# Designing a minibinder against a Streptococcus uberis DUF6287 protein

The target is a DUF6287 domain-containing protein from Streptococcus uberis, possibly just one domain of it.

Target sequence: MANELQKRDFSPIAGTWKNDLGEVLIIAADGSFTLDYKQTDGTVTRGQDKIGNGYIHENCYLASITGAGLLVTPAGVKNAHIGTVYNQDSITMGQSIEADKHPFFKQ

The site includes a strand surface bearing Y55, H57, L62 and S64, a turn at G67, and loops around H81 and from G94 to E98. The binder, 93 residues long, meets it mainly with an N-terminal loop and its third helix.

Starting binder: QSNVYIQVKIDPSNPKKTIKEYSDKVFSAIEKKFGKDGLLKFKKESAAVQNEAAKKLEEYAKKGGSKEEGKELAEFFILKMSVSAHKFVRENQ

Folding the sequences together gives this model.
Amino acid sequence: MANELQKRDFSPIAGTWKNDLGEVLIIAADGSFTLDYKQTDGTVTRGQDKIGNGYIHENCYLASITGAGLLVTPAGVKNAHIGTVYNQDSITMGQSIEADKHPFFKQ
Amino acid sequence: QSNVYIQVKIDPSNPKKTIKEYSDKVFSAIEKKFGKDGLLKFKKESAAVQNEAAKKLEEYAKKGGSKEEGKELAEFFILKMSVSAHKFVRENQ
Repeated sequence: MANELQKRDFSPIAGTWKNDLGEVLIIAADGSFTLDYKQTDGTVTRGQDKIGNGYIHENCYLASITGAGLLVTPAGVKNAHIGTVYNQDSITMGQSIEADKHPFFKQ
Repeated sequence: QSNVYIQVKIDPSNPKKTIKEYSDKVFSAIEKKFGKDGLLKFKKESAAVQNEAAKKLEEYAKKGGSKEEGKELAEFFILKMSVSAHKFVRENQ
């Protein structure tokens, strides 16, 4: 996983991811993605971006997206945003410091 | 509850401004949740990240860095500061 991501091969995380808020993250192998995210007024907005440069942080892959961060945490690794170990791969967005407890899991 | 997203538009030709804008948003969010004493503690704990950013900004300015290098510098700082903020929130809730 980490070696591929550092070479900008996002095949290991390609697919559809969802969190418990019903937000949907769809990642392509080239690092392009869409995110259906819920605004505070309840409306859903679809964003589109491409995963930028990243590096290994505490056994997680931390990469830039426009104006924010994205953390890929392999199963069994402590999630650097949340501090929890999940038994499946998780993606968290570093945009919220209000204790973002809503990891994305692959569908 | 919904996610509240802290975002900035990266200006590749002005990484210093981008970094300051992101830092100010993070500081404001930390102060709102933990008060001024919490913000002071966070600034102390994230000082290494801020000092690294200042050093890299100085190097970037001296060499007349490209827009691509400016974008990378802003991205690097945003990632480091976001992790520092998440760690702080996790440890102080």

All structures and outcomes here come from computational prediction, and real binding may differ. Each variant is built on the current lead, the best design so far, and every substitution is in the binder.

## N3H/I6L/L79S

In the binder's loop, N3 hydrogen-bonds to target E23, and I6 lies against target Q95 and I97. In helix 3, L79 covers target Y55, L62, A63 and S64. Suppose all three change: is binding predicted to drop?

No, it is predicted to rise, and this becomes the current lead. H3 makes a backbone hydrogen bond to target S96, L6 also reaches S96, and binder Y5 pairs its backbone with target Q95. S79 keeps only L62 and A63, so a better-seated loop may outweigh a thinner helix contact.

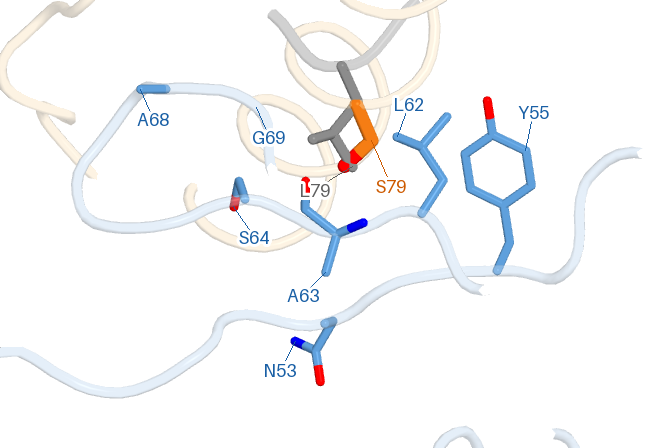
L79S near target Y55, L62, A63 and S64, with the old side chain gray, the new one orange and target residues blue. Here and below, any dashes link polar atoms that lie close in one sampled model; only those that persist from model to model count as bonds in the text.

## E72L/E75F/K80L

In helix 3, E72 grazes target N53, E75 hydrogen-bonds to it, and K80 rests on target Y55. Does making all three hydrophobic help or harm predicted binding?

It harms it greatly, leaving no reliable bound structure, and the lead stays. Losing polar partners for N53 is one possible cause.

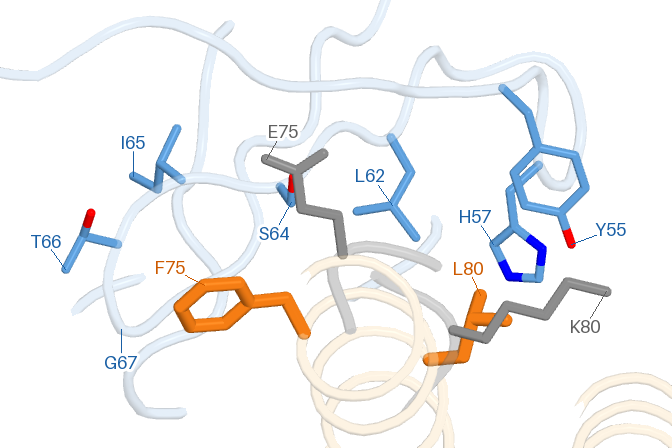
E75F/K80L near target Y55, H57 and S64.

## R90Y

Binder R90 hydrogen-bonds to the backbone of target A80 and H81, but sits near the positive K78. Is R90Y predicted to outperform the current lead?

Yes, and it is carried forward. Y90 lies against target H81, I82 and G83. The neutral ring probably covers this loop while relieving charge repulsion.

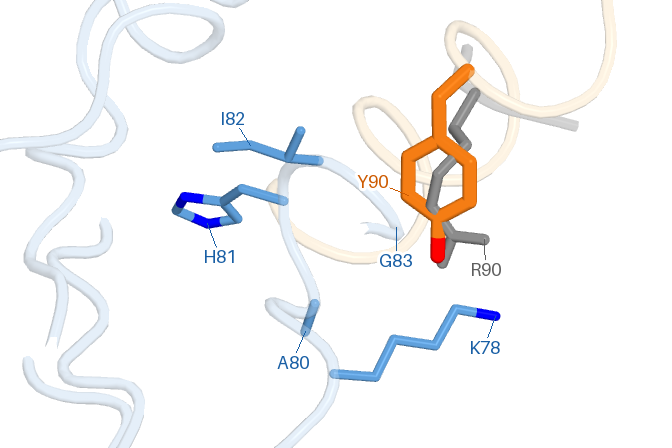
R90Y beside target K78, H81, I82 and G83.

## L6I

Binder L6 pairs its backbone with target Q95 and touches I97. Does predicted binding get worse or better with isoleucine back in place?

Much worse: the complex can no longer be modelled with confidence, so L6 stays. The contacts do not explain so large an effect from so small a change.

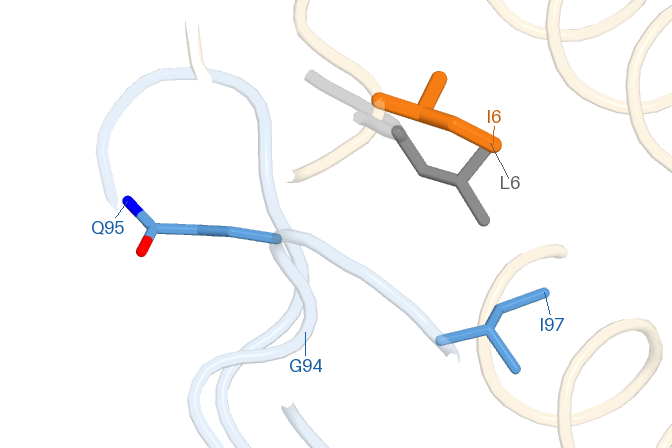
L6I laid onto the earlier design's pose, near target G94, Q95 and I97.

## Y5E/L6I

The same substitution now comes with a change at Y5, which leans on target S96. What would you anticipate for binding?

The prediction is an improvement, and both are kept. E5 hydrogen-bonds to target S96 and pairs its backbone with Q95, while I6 touches G94, Q95 and I97. Since L6I alone fares badly, glutamate makes the difference here, perhaps by anchoring the loop.

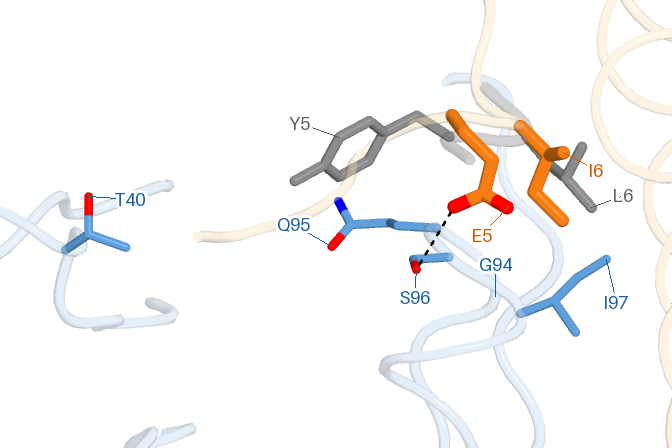
Y5E/L6I along target G94, Q95, S96 and I97.

## S2N/S79L/V83S

Binder S2 touches target Y37. In helix 3, S79 touches target L62, and V83 sits on H57 and L62. With these three replaced, is binding predicted to fall?

No, it is predicted to rise, giving a new lead. N2 has no stable contact, but L79 again spans target Y55, L62, A63 and S64. S83 hydrogen-bonds to target H57 and H81, and binder K87 gains a salt bridge to target E58. Leucine plausibly suits the hydrophobic patch and serine the histidines, though neither is tested alone.

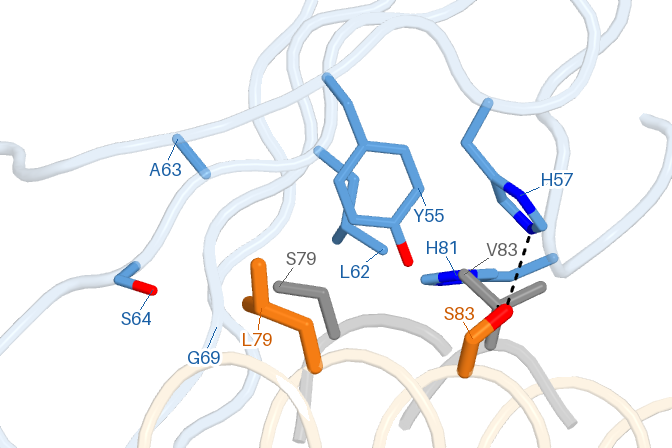
S79L/V83S facing target Y55, H57, L62 and H81.

## Q1N

Binder Q1 has no lasting contact with the target. Does shortening it help or harm predicted binding?

Neither, really, and the lead is unchanged. N1 only brushes target L21 and K38, probably too lightly to matter.

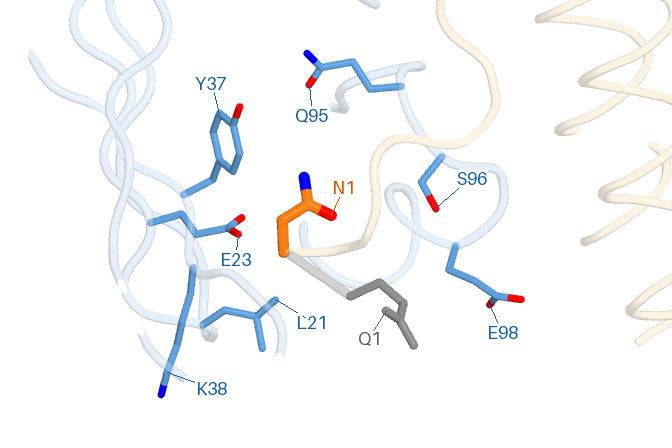
Q1N near target L21 and K38.

## E5Q/E75A

Binder E5 hydrogen-bonds with target Q95, S96 and I97, while E75 rests on target S64. Is a variant without these two charges predicted to beat the current lead?

No, it falls far short, with no dependable docking, and is dropped. Either glutamate could be responsible.

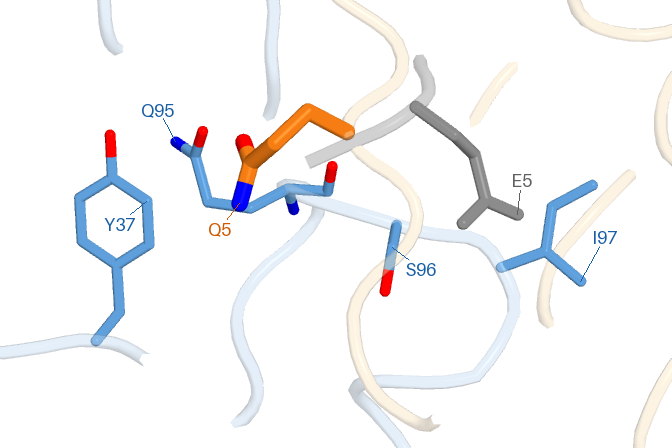
E5Q near target Q95, S96 and I97.

## Q1N/V4G/S28D

Binder V4 touches target Q95, whereas Q1 and helix 1 residue S28 make no steady contact. Is binding expected to get worse or better?

Far worse, with no trustworthy placement, so the lead stands. Q1N alone is neutral, which points toward V4G, S28D or the combination.

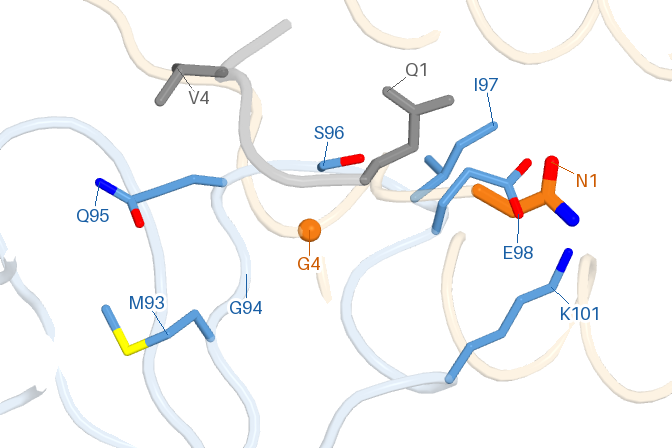
Q1N/V4G laid onto the earlier design's pose, near target Q95, S96 and E98.

## Q1N/Q50Y/N51K

Neither binder Q1 nor Q50 and N51, both in helix 2, holds a contact with the target. What outcome would you anticipate?

Binding is predicted to improve, and all three are adopted. N1 reaches target E98 and binder H86 regains target I97, but Y50 and K51 still make no steady contact. Any effect of theirs is presumably indirect.

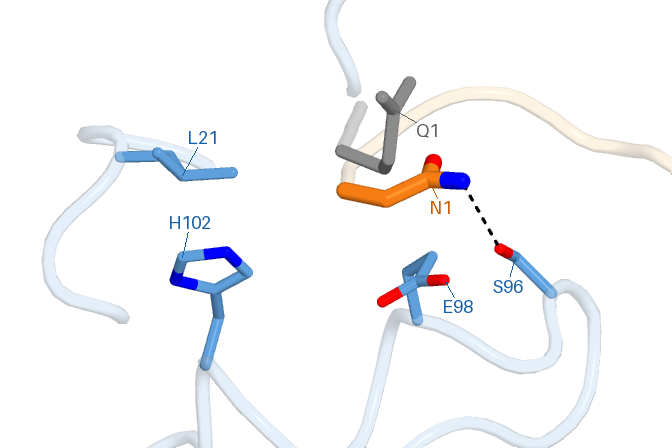
Q1N near target S96 and E98.

## I6W/F76Y

Binder I6 fits against target G94, Q95 and S96, and F76 against target Y55. Suppose both grow larger: is binding predicted to drop?

Yes, steeply, and neither is kept. W6 touches target Q95, S96 and I97, and Y76 stays on Y55, but binder V4, E5 and Q7 each lose a contact. The bulky tryptophan may push the loop out of place, though F76Y could contribute.

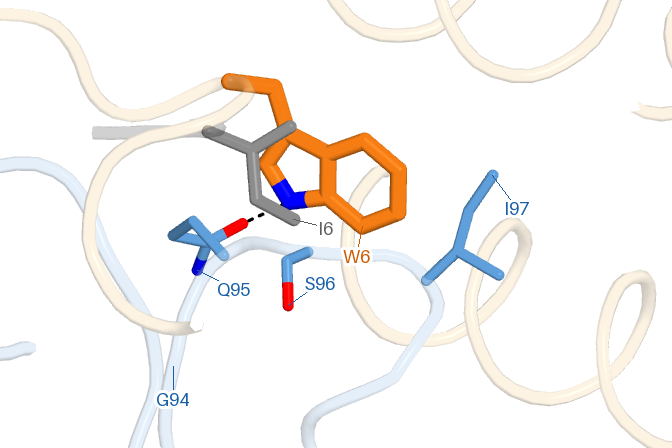
I6W against target Q95, S96 and I97.

## V4N/E5Q/E75P

Binder V4 and E5 engage target Q95 and its neighbours, and E75 touches target S64. Do these substitutions help or harm predicted binding?

They harm it severely, no convincing complex emerges, and the lead holds. Both glutamates are again removed, and proline may also distort helix 3.

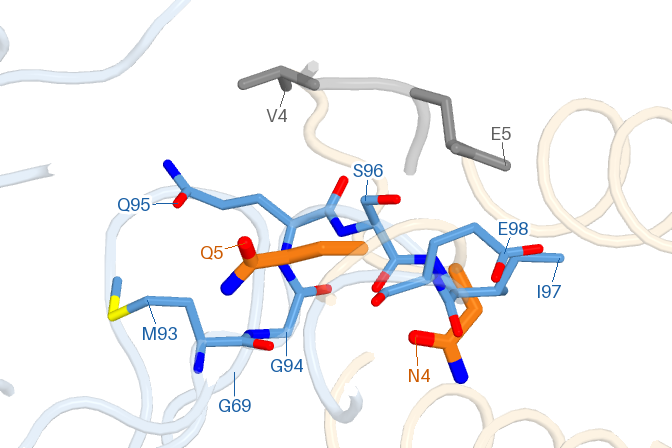
V4N/E5Q laid onto the earlier design's pose, near target G94, Q95, S96 and I97.

## V4G

Binder V4 leans on target Q95. Is glycine, by itself, predicted to outperform it?

Yes, and this variant takes the lead. G4 forms a backbone hydrogen bond with target Q95, while binder N1 and H3 both hydrogen-bond to target E23. Glycine's flexibility probably lets the loop settle. The earlier loss with Q1N/V4G/S28D may therefore reflect S28D or the different background.

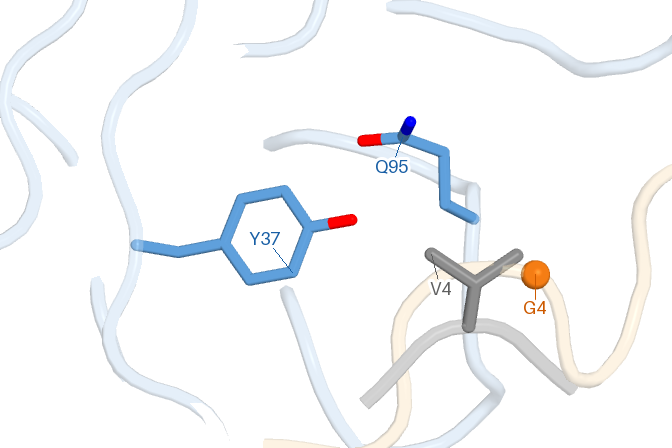
V4G near target Y37 and Q95.

## H3I/L79V

Binder H3 hydrogen-bonds to target E23 and Q95 and touches Y37, while L79 covers the patch around target L62. Does predicted binding get worse or better?

Much worse, so the lead stays. V79 keeps the same partners, but I3 loses its hold, and binder N1 and G4 lose contacts too. Isoleucine's inability to form side-chain hydrogen bonds seems the likelier cause, although L79V is not ruled out.

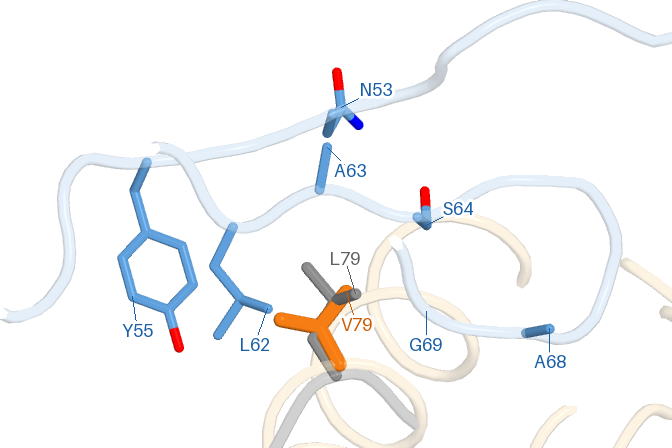
L79V over target Y55, L62, A63 and S64.

## E5I/E75D

Binder E5 runs along target Q95 to I97, and E75 meets target S64. What would you expect from making one hydrophobic and shortening the other?

A large predicted decline, with no credible binding mode, and the variant is discarded. Retaining a negative charge at 75 is not enough in this pairing.

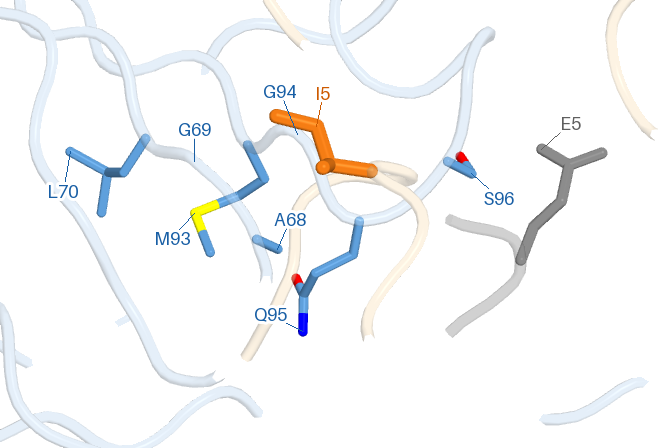
E5I laid onto the earlier design's pose, near target G94, Q95 and S96.

## H86M

In helix 3, H86 nestles among target H81, G94, I97 and D100, hydrogen-bonding to D100. With methionine there, is binding predicted to drop?

Yes, and histidine stays. M86 retains only H81 and G94. It cannot replace the hydrogen bond to the aspartate, which likely contributes to the loss.

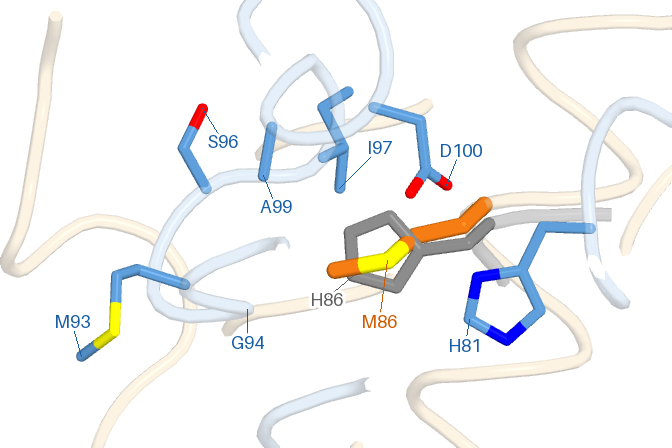
H86M among target H81, G94, I97 and D100.

## V8H

Binder V8 lies against target G67, and their backbones hydrogen-bond. Does histidine help or harm predicted binding?

It harms it badly, leaving the binder's position uncertain, and is not kept. The larger polar ring may not fit so close to the target's backbone.

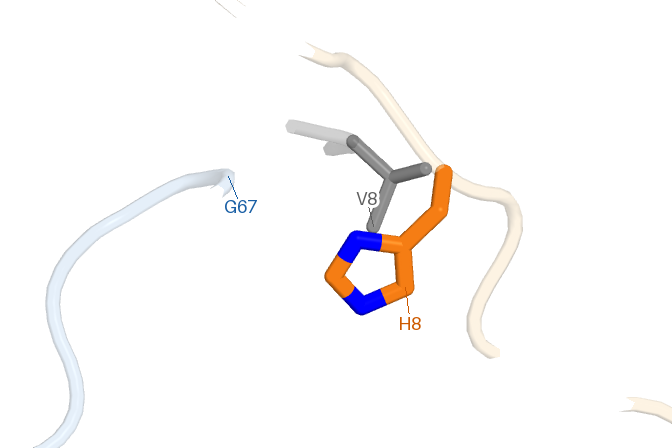
V8H beside target G67.

## What this target wants from a binder

The best design is the lead produced by V4G, predicted to bind far better than the start, with a confidently modelled interface.

Final binder: NNHGEIQVKIDPSNPKKTIKEYSDKVFSAIEKKFGKDGLLKFKKESAAVYKEAAKKLEEYAKKGGSKEEGKELAEFFILKMSSSAHKFVYENQ

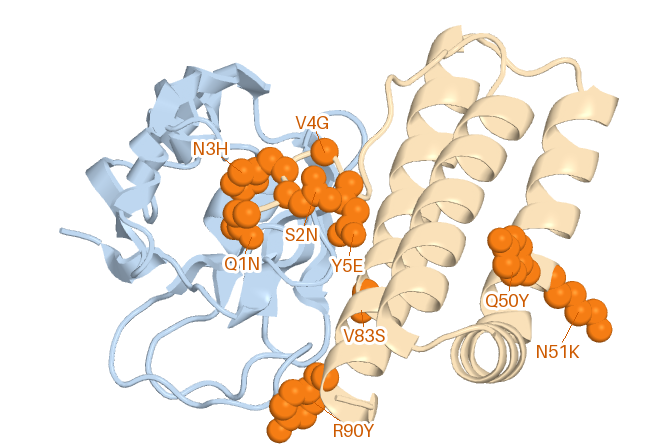
The final complex, with the target pale blue, the binder pale orange and side chains that differ from the start as orange spheres.

The predictions favor an N-terminal loop that pairs its backbone with target Q95 through positions 4 to 6, and with G67 through position 8. That loop does best with a hydrogen-bonding histidine at 3 facing target E23, a flexible glycine at 4, glutamate at 5, and medium-sized aliphatic residues at 6 and 8.

On helix 3, they favor F76 and L79 over the target's Y55 and L62 patch. Polar residues follow: S83 between target H57 and H81, H86 for D100, and K87 for E58. A neutral aromatic at 90 suits target I82.

Avoid histidine at 8 and methionine at 86, and be wary of tryptophan at 6 or a hydrophobic residue at 3. Every variant replacing E75 is predicted to bind far worse, though always alongside other changes, often at E5, so keeping both glutamates is prudent. Finally, judge substitutions in context, since L6I and V4G each appear in both predicted gains and predicted losses.